# A nanobody against a MarR family regulator

## The starting design

The target was a MarR family transcriptional regulator from Desulfobulbales, possibly a single domain of the protein.

Target sequence: MLLAILTNIDRFLKPFDLTREQLHLLRNLERQQGRTEREIGAATGKSSARTTRILDMLEKKNLIVRQENPEERRSQLVLLTVEGAELRNEMSRLLETLSP

Starting nanobody: QVQLVESGGGSVQAGGSLRLSCAASGSISNFRSVGWFRQAPGKEREGVAALLTRWGITYYADSVKGRFTVSLDNAKNTVYLQMNSLKPEDTALYYCAAARRLSLLPFIVEKYDYWGQGTQVTVSA

Predicted starting complex, target first:
Amino acid sequence: MLLAILTNIDRFLKPFDLTREQLHLLRNLERQQGRTEREIGAATGKSSARTTRILDMLEKKNLIVRQENPEERRSQLVLLTVEGAELRNEMSRLLETLSP
Amino acid sequence: QVQLVESGGGSVQAGGSLRLSCAASGSISNFRSVGWFRQAPGKEREGVAALLTRWGITYYADSVKGRFTVSLDNAKNTVYLQMNSLKPEDTALYYCAAARRLSLLPFIVEKYDYWGQGTQVTVSA
């Protein structure tokens, strides 16, 4: 069962040229509340360099946007786009369908 | 209030080609999926090809992969299905469908909100 679930995730992600790591990070973002890259790295257990690299890829695909952080000028807040939220939500629904 | 009208069906001998068209009365950009389904007598309706409008990603049933191509012309509000190397097994009533919400399971009939009335494709041996 677990291997079948993981195989199905990769098949759903392949047309979008997304990795499971990129999806994991996407699922830790929201449309309404921005998070700093530091907060995202902490929540996902990834280094700052790795987090930035993944976010750059997601931004190129128009799945996230970055905004200025009024509380910390040298950082930015990261939010989902409409497309990013739609994809994250549909992937989450599929994962729930495959769960016991 | 969206209407989908299929055209381009007909009779053809095996190995031939047909191009189906599906004209929409509203903007196709408002949908997340457009697709083609078919139903042969005595069988259930099955997905043939689908296109995710925001990503340009296409899906095909295994039985038609490499022979059929789905495409979208946003300016004409029209979805096309190019059918090449037709086989008698492709004989069916072909339906155009559109969905408002994204689905990564593109051939689930219940996910499609709008349907055309269908166009008949008959392929003789």

All structures and outcomes here were computed from models of the interface, not measured. Residues are numbered sequentially along each chain, without an antibody numbering scheme.

The nanobody sat against a largely helical surface. In CDR3, L104 rested on target F12, F16, L87, E90, M91 and L94, and its backbone hydrogen-bonded to E90. Beside it, L105 touched target F12 and L94, and L102 touched target E86. In CDR2, W55 lay against target F16 and E83, and I57 against target P15 and F16. R32 in CDR1 formed a salt bridge with target E86, while binder R101 and K111 sat near the like charge of target R93.

Each round mutated the incumbent, the best design so far, and was compared with it.

## The loops around target F16 and E86

Round 1 tested L52V in CDR2, and predicted affinity decreased sharply. The leucine had only grazed target F16, yet the valine variant could not be placed confidently on the target. So light a contact does not explain the loss, though valine's branching close to the backbone may have disturbed the loop.

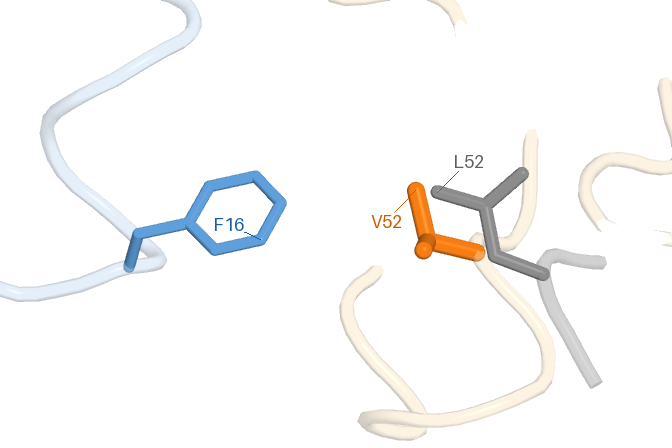
L52V near target F16, with the old side chain in gray, the new one in orange and target residues in blue. Throughout, dashed lines are the polar contacts of just the one model drawn; the description keeps to bonds found in a majority of the models.

In round 2, L102W in CDR3 decreased predicted affinity. Leucine had touched target E86, whereas tryptophan also reached F16, L87 and E90. Binder Y59 gained a hydrogen bond to the backbone of target F12, and binder L104 reached target L13. The added contacts did not account for the result, and a broader footprint was no guarantee of a better design.

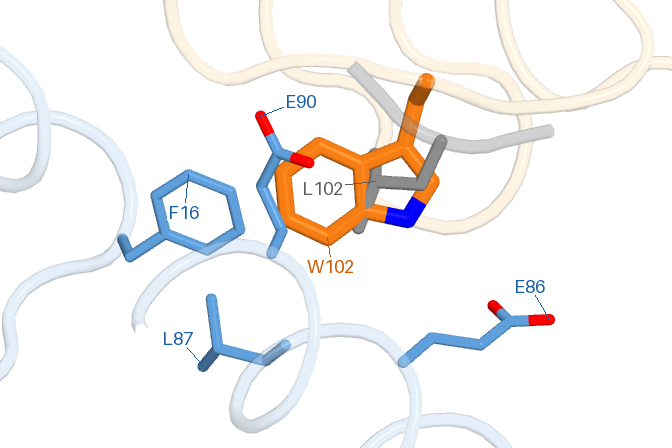
L102W with target F16, E86, L87 and E90.

R32H, in round 3, also decreased predicted affinity. Arginine had lain against target E86 and paired with its charge, and with histidine no reliable pose emerged. Histidine is shorter and mostly uncharged at neutral pH, so it probably could not maintain the salt bridge.

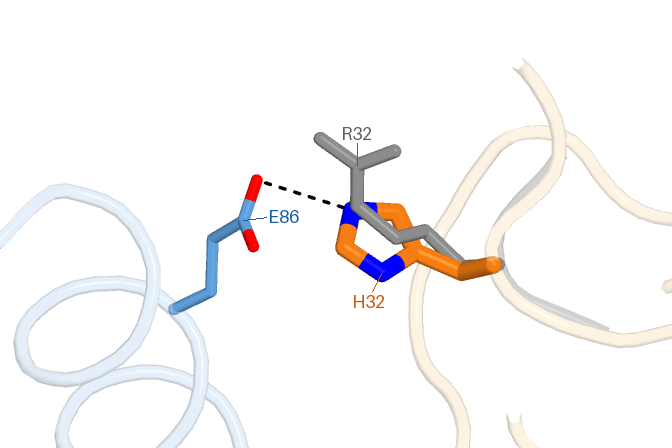
R32H beside target E86.

## The CDR3 tip and its neighbours

Round 4 introduced L104Y, and predicted affinity decreased. Tyrosine kept the backbone hydrogen bond to target E90 and the contacts with F12 and L94, but left F16, L87 and M91 for N8 and I9. Binder L102 lost target E86, and binder L105 lost target F12. New CDR2 contacts, including a salt bridge from R54 to target E86, did not compensate. The ring seemed too bulky for the spot that leucine had filled.

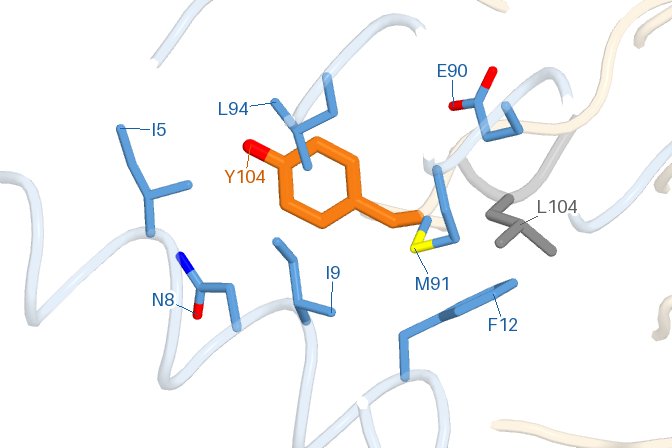
L104Y with target I5, N8, I9, F12, E90, M91 and L94.

Round 5 combined R32H with Y59R, giving a large decrease in predicted affinity. The pair removed the arginine that bridged to target E86 and a CDR2 tyrosine that brushed target P15 and F16, and the binding mode became uncertain. The loss exceeded that of R32H alone, suggesting that Y59R added a cost in this background.

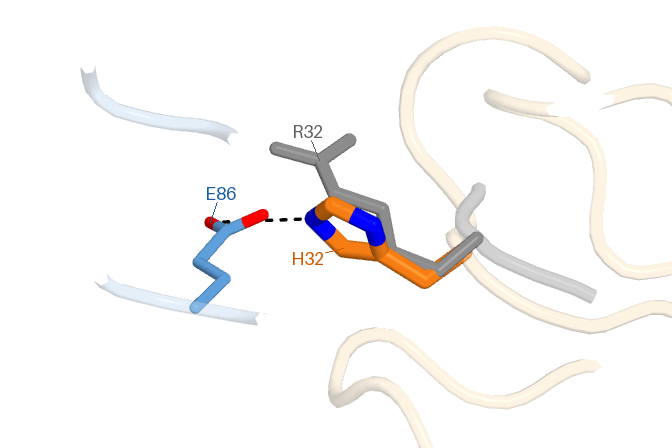
R32H, one of the paired mutations, beside target E86.

With S103G in round 6, predicted affinity decreased. Serine had lightly touched target E90, and glycine lightly touched both E90 and F12. Binder L52 and Y59 gained contacts with target F12, but binder L104 lost target F16 and binder L105 lost target F12. Glycine's flexibility may have loosened the loop that presented those leucines.

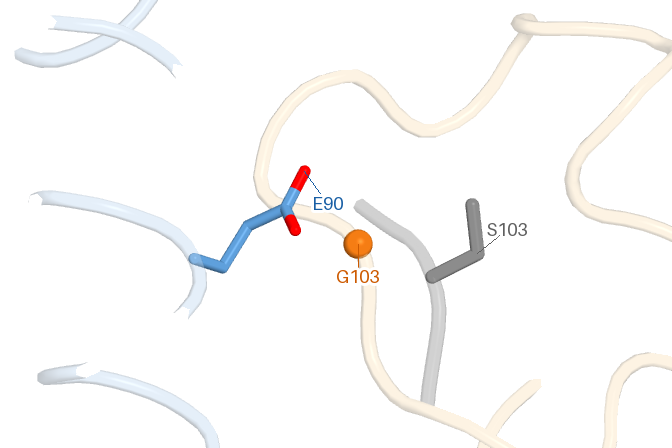
S103G beside target E90.

Predicted affinity decreased steeply with L104K in round 7, and the model found no dependable pose. Leucine had nestled among target F12, F16, L87, M91 and L94. Burying a charged amine among those nonpolar side chains would probably be costly, even with target E90 nearby.

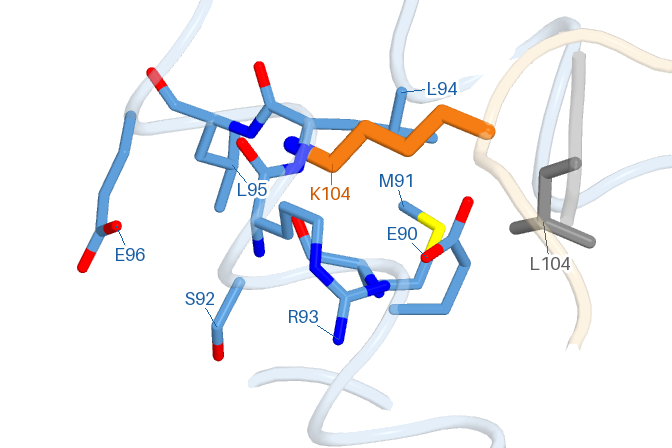
L104K laid onto the earlier design's pose, with target E90, M91, S92, R93, L94, L95 and E96.

## CDR2 and the edges of the hydrophobic patch

Round 8 made W55L, and predicted affinity decreased greatly. Tryptophan had spanned target F16 and E83, while the leucine variant had no well-defined placement. Hydrophobicity alone was apparently insufficient here, and the broad, flat indole ring probably mattered.

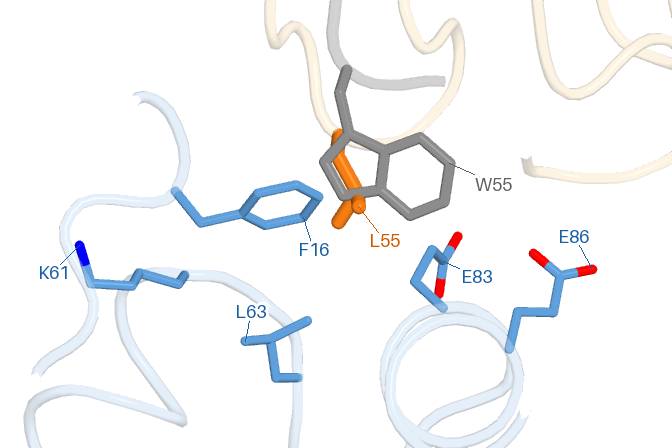
W55L with target F16, K61, L63, E83 and E86.

L105F, in round 9, left predicted affinity about the same. Phenylalanine stayed on target L94 and exchanged F12 for N8. Binder L104 lost target F16 and its hydrogen bond to target E90. Meanwhile, binder L52 and Y59 picked up target F12, and binder W55 reached target L63. The gains and losses may have balanced, and the incumbent kept its leucine.

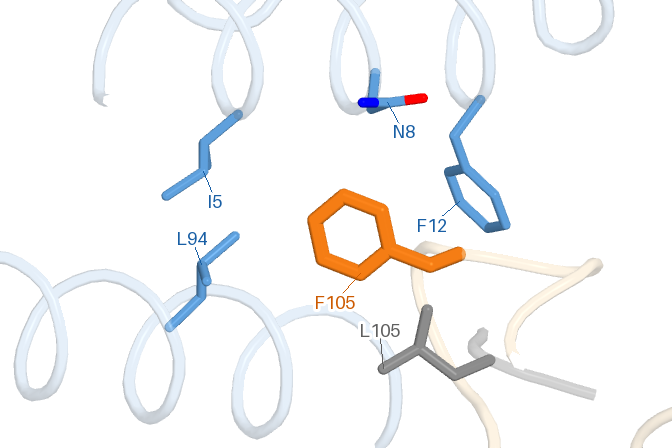
L105F with target I5, N8, F12 and L94.

Round 10 paired I57L with L104N, and predicted affinity decreased sharply. The original residues had covered target P15 and F16 and the adjoining hydrophobic patch, but the variant could not be positioned with confidence. A polar asparagine in that patch was a plausible cause, although neither mutation was tested alone.

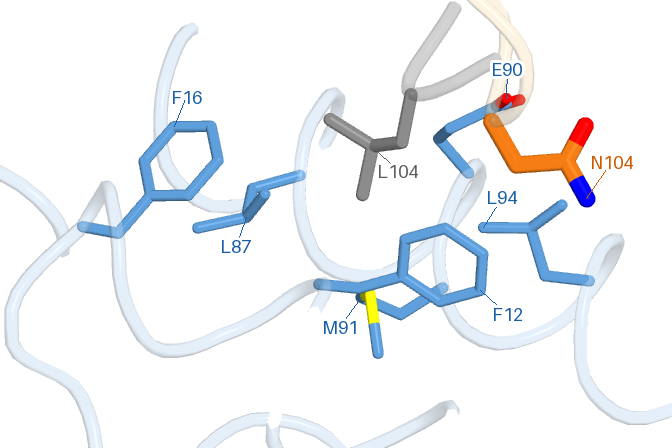
L104N laid onto the earlier design's pose, with target F12, F16, L87, E90, M91 and L94.

In round 11, L52I caused a large decrease in predicted affinity. As with valine, a glancing contact with target F16 gave way to an uncertain pose. Isoleucine matches leucine in size but shares valine's branching at the beta carbon, which suggested that shape mattered at this position, perhaps for the conformation of CDR2.

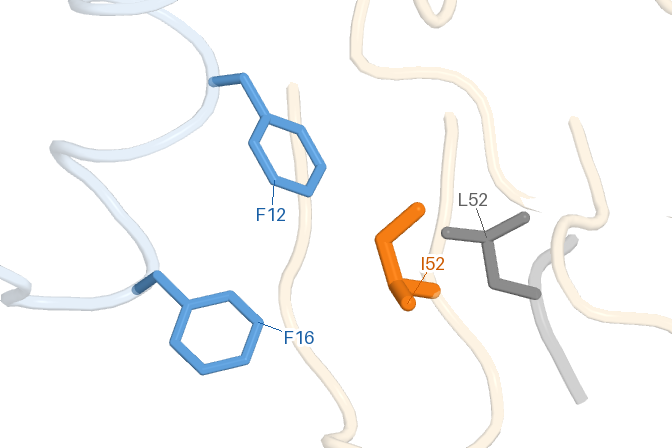
L52I near target F12 and F16.

W55R and Y59F came together in round 12, and predicted affinity decreased steeply. No convincing pose remained. Arginine might in principle have paired with target E83, but it lacked the aromatic face that had covered target F16. That reading agreed with W55L, though the effect of removing the hydroxyl from binder Y59 could not be separated.

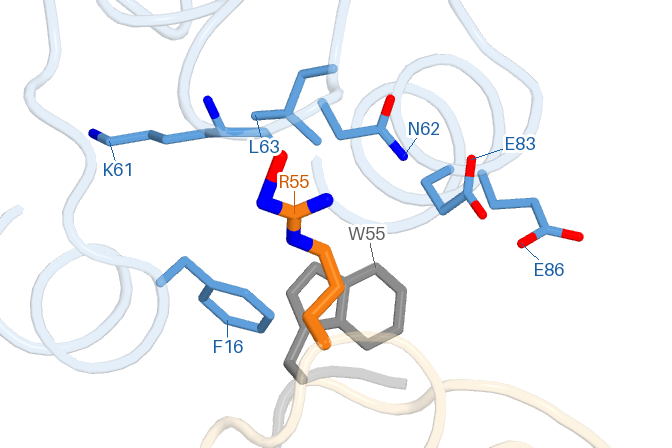
W55R with target F16, K61, N62, L63, E83 and E86.

## Charged and peripheral positions

Round 13 tested L105E with K111E, and predicted affinity decreased, with no trustworthy pose. K111E removed a like charge near target R93, but L105E placed a carboxylate where leucine had touched target F12 and L94. The lost nonpolar contact may have outweighed any electrostatic relief, but the pair could not establish that.

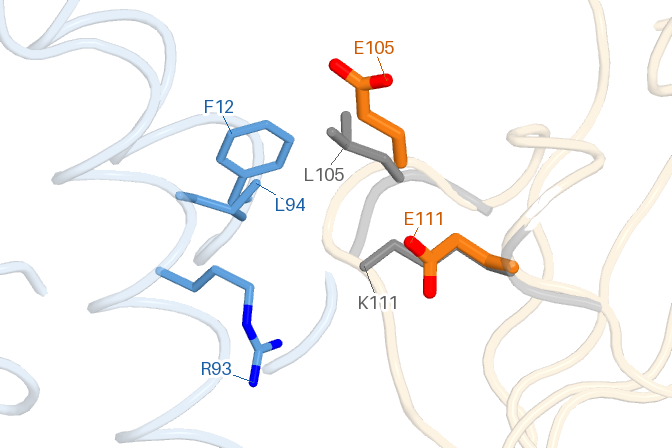
L105E and K111E laid onto the earlier design's pose, with target F12, R93 and L94.

Predicted affinity was essentially unchanged by F31L in round 14. Neither side chain at this CDR1 position made a lasting contact with the target, which was consistent with the neutral result. The mutation was not kept.

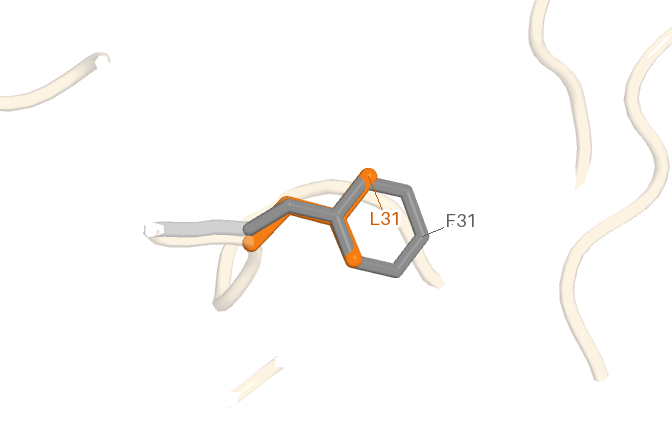
F31L, with no target residue close enough to be drawn.

Round 15 combined Y59R and L104D, and predicted affinity decreased. The nanobody adopted a different pose, with its R59 forming a salt bridge to target E86 and its D104 forming one to target R31. Position 104 had left the hydrophobic patch, and the new charge pairs apparently did not make up for that. The starting design was still the incumbent.

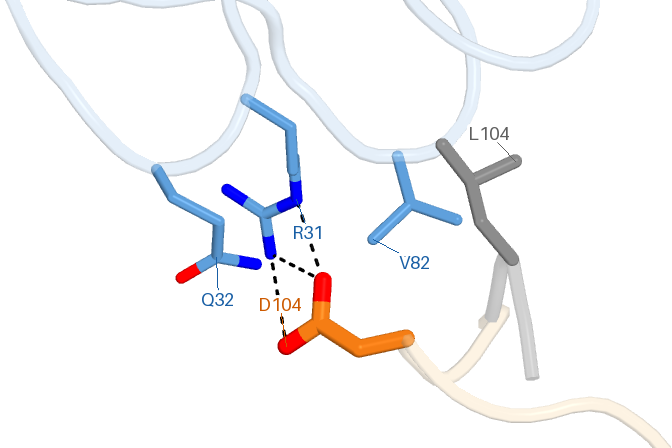
L104D with target R31, Q32 and V82, showing the old binder laid onto the new pose.

In round 16, R100K and P106A together increased predicted affinity. Neither CDR3 position touched the target consistently before or after, so direct contacts did not explain the gain. Replacing proline frees the backbone and might have let the nearby leucines settle better, but neither mutation could be credited individually. Both were carried forward in the new incumbent.

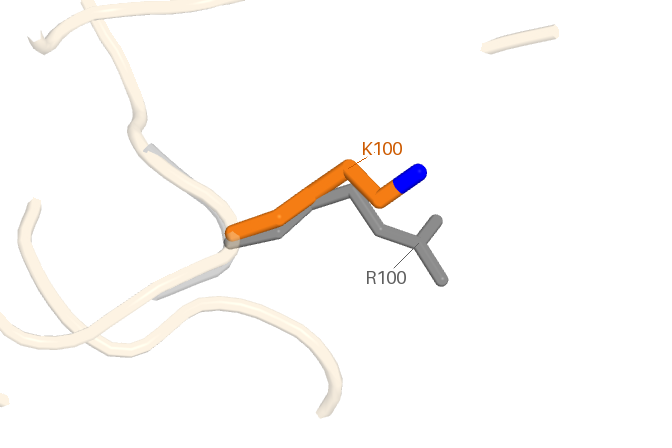
R100K, with no target residue close enough to be drawn.

## The surface around target P15 and F12

Round 17 added I57V, and predicted affinity increased. Valine, one carbon smaller, still lay against target P15 and F16. Binder L52 now rested on target F16, while binder W55 gained contact with target E86 and a hydrogen bond to the backbone of target E83. Binder L105 lost target L94. The trimmed side chain may have let CDR2 sit closer, and this variant became the incumbent.

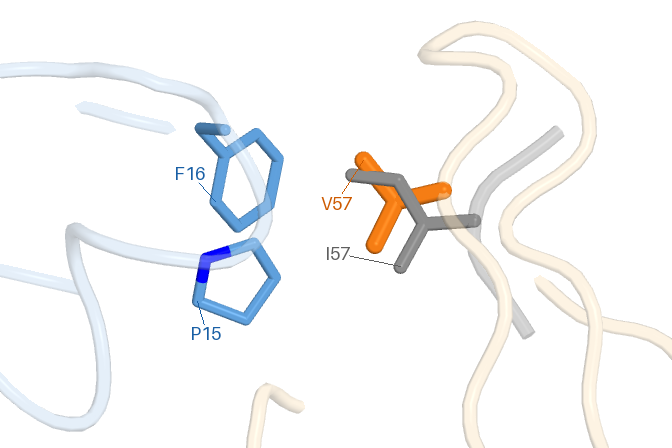
I57V with target P15 and F16.

With L104F and L105N in round 18, predicted affinity decreased. The pose shifted, and phenylalanine kept target F12, M91 and L94 but traded F16, L87 and E90 for N8, I9, L95 and L98. Asparagine did not hold leucine's contact with target F12. Binder L52 and W55 gained contacts, but binder R32 stopped resting on target E86 and binder R54 lost a salt bridge to target E83. The ring's drift resembled that of L104Y, although L105N may also have contributed. Neither mutation was kept.

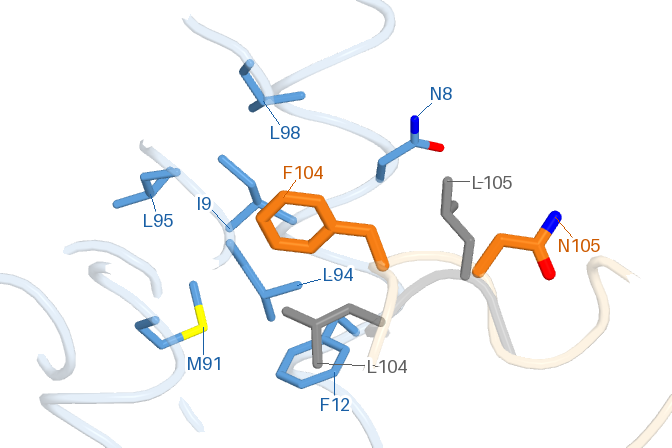
L104F and L105N with target N8, I9, F12, M91, L94, L95 and L98, showing the old binder laid onto the new pose.

## What the target wants from a binder

The best design came from round 17 and carried I57V, R100K and P106A. Its predicted affinity was far higher than that of the start, and its interface was modelled with confidence.

Final nanobody: QVQLVESGGGSVQAGGSLRLSCAASGSISNFRSVGWFRQAPGKEREGVAALLTRWGVTYYADSVKGRFTVSLDNAKNTVYLQMNSLKPEDTALYYCAAAKRLSLLAFIVEKYDYWGQGTQVTVSA

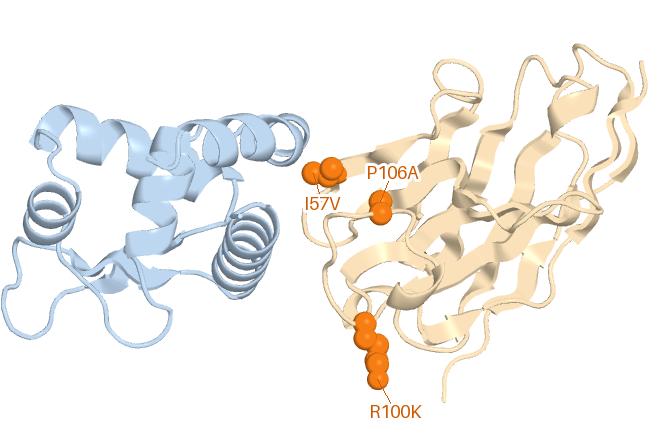
The final complex, with the target in pale blue, the binder in pale orange and the side chains that differ from the start as orange spheres.

The predictions favored a leucine at binder position 104, seated among target F12, F16, L87, M91 and L94. Flanking it, binder L102 covered target E86, L87 and E90, and a nonpolar residue at 105 lined the edge of the patch. In CDR2, they favored leucine at 52, tryptophan at 55 and the compact valine at 57, all gathered on target F16. The acidic rim was met by arginines, with binder R32 pairing with target E86 and binder R54 with target E83. Away from direct contact, K100 and A106 were favored as a pair.

The predictions argued against aromatic, polar or charged residues at 104, beta-branching at 52, tryptophan at 102, glycine at 103, and giving up W55 or R32. Variants with a polar residue at 105 also fared worse, though always alongside another mutation. Overall, the models favored preserving the hydrophobic core and its salt bridges while making small adjustments around them.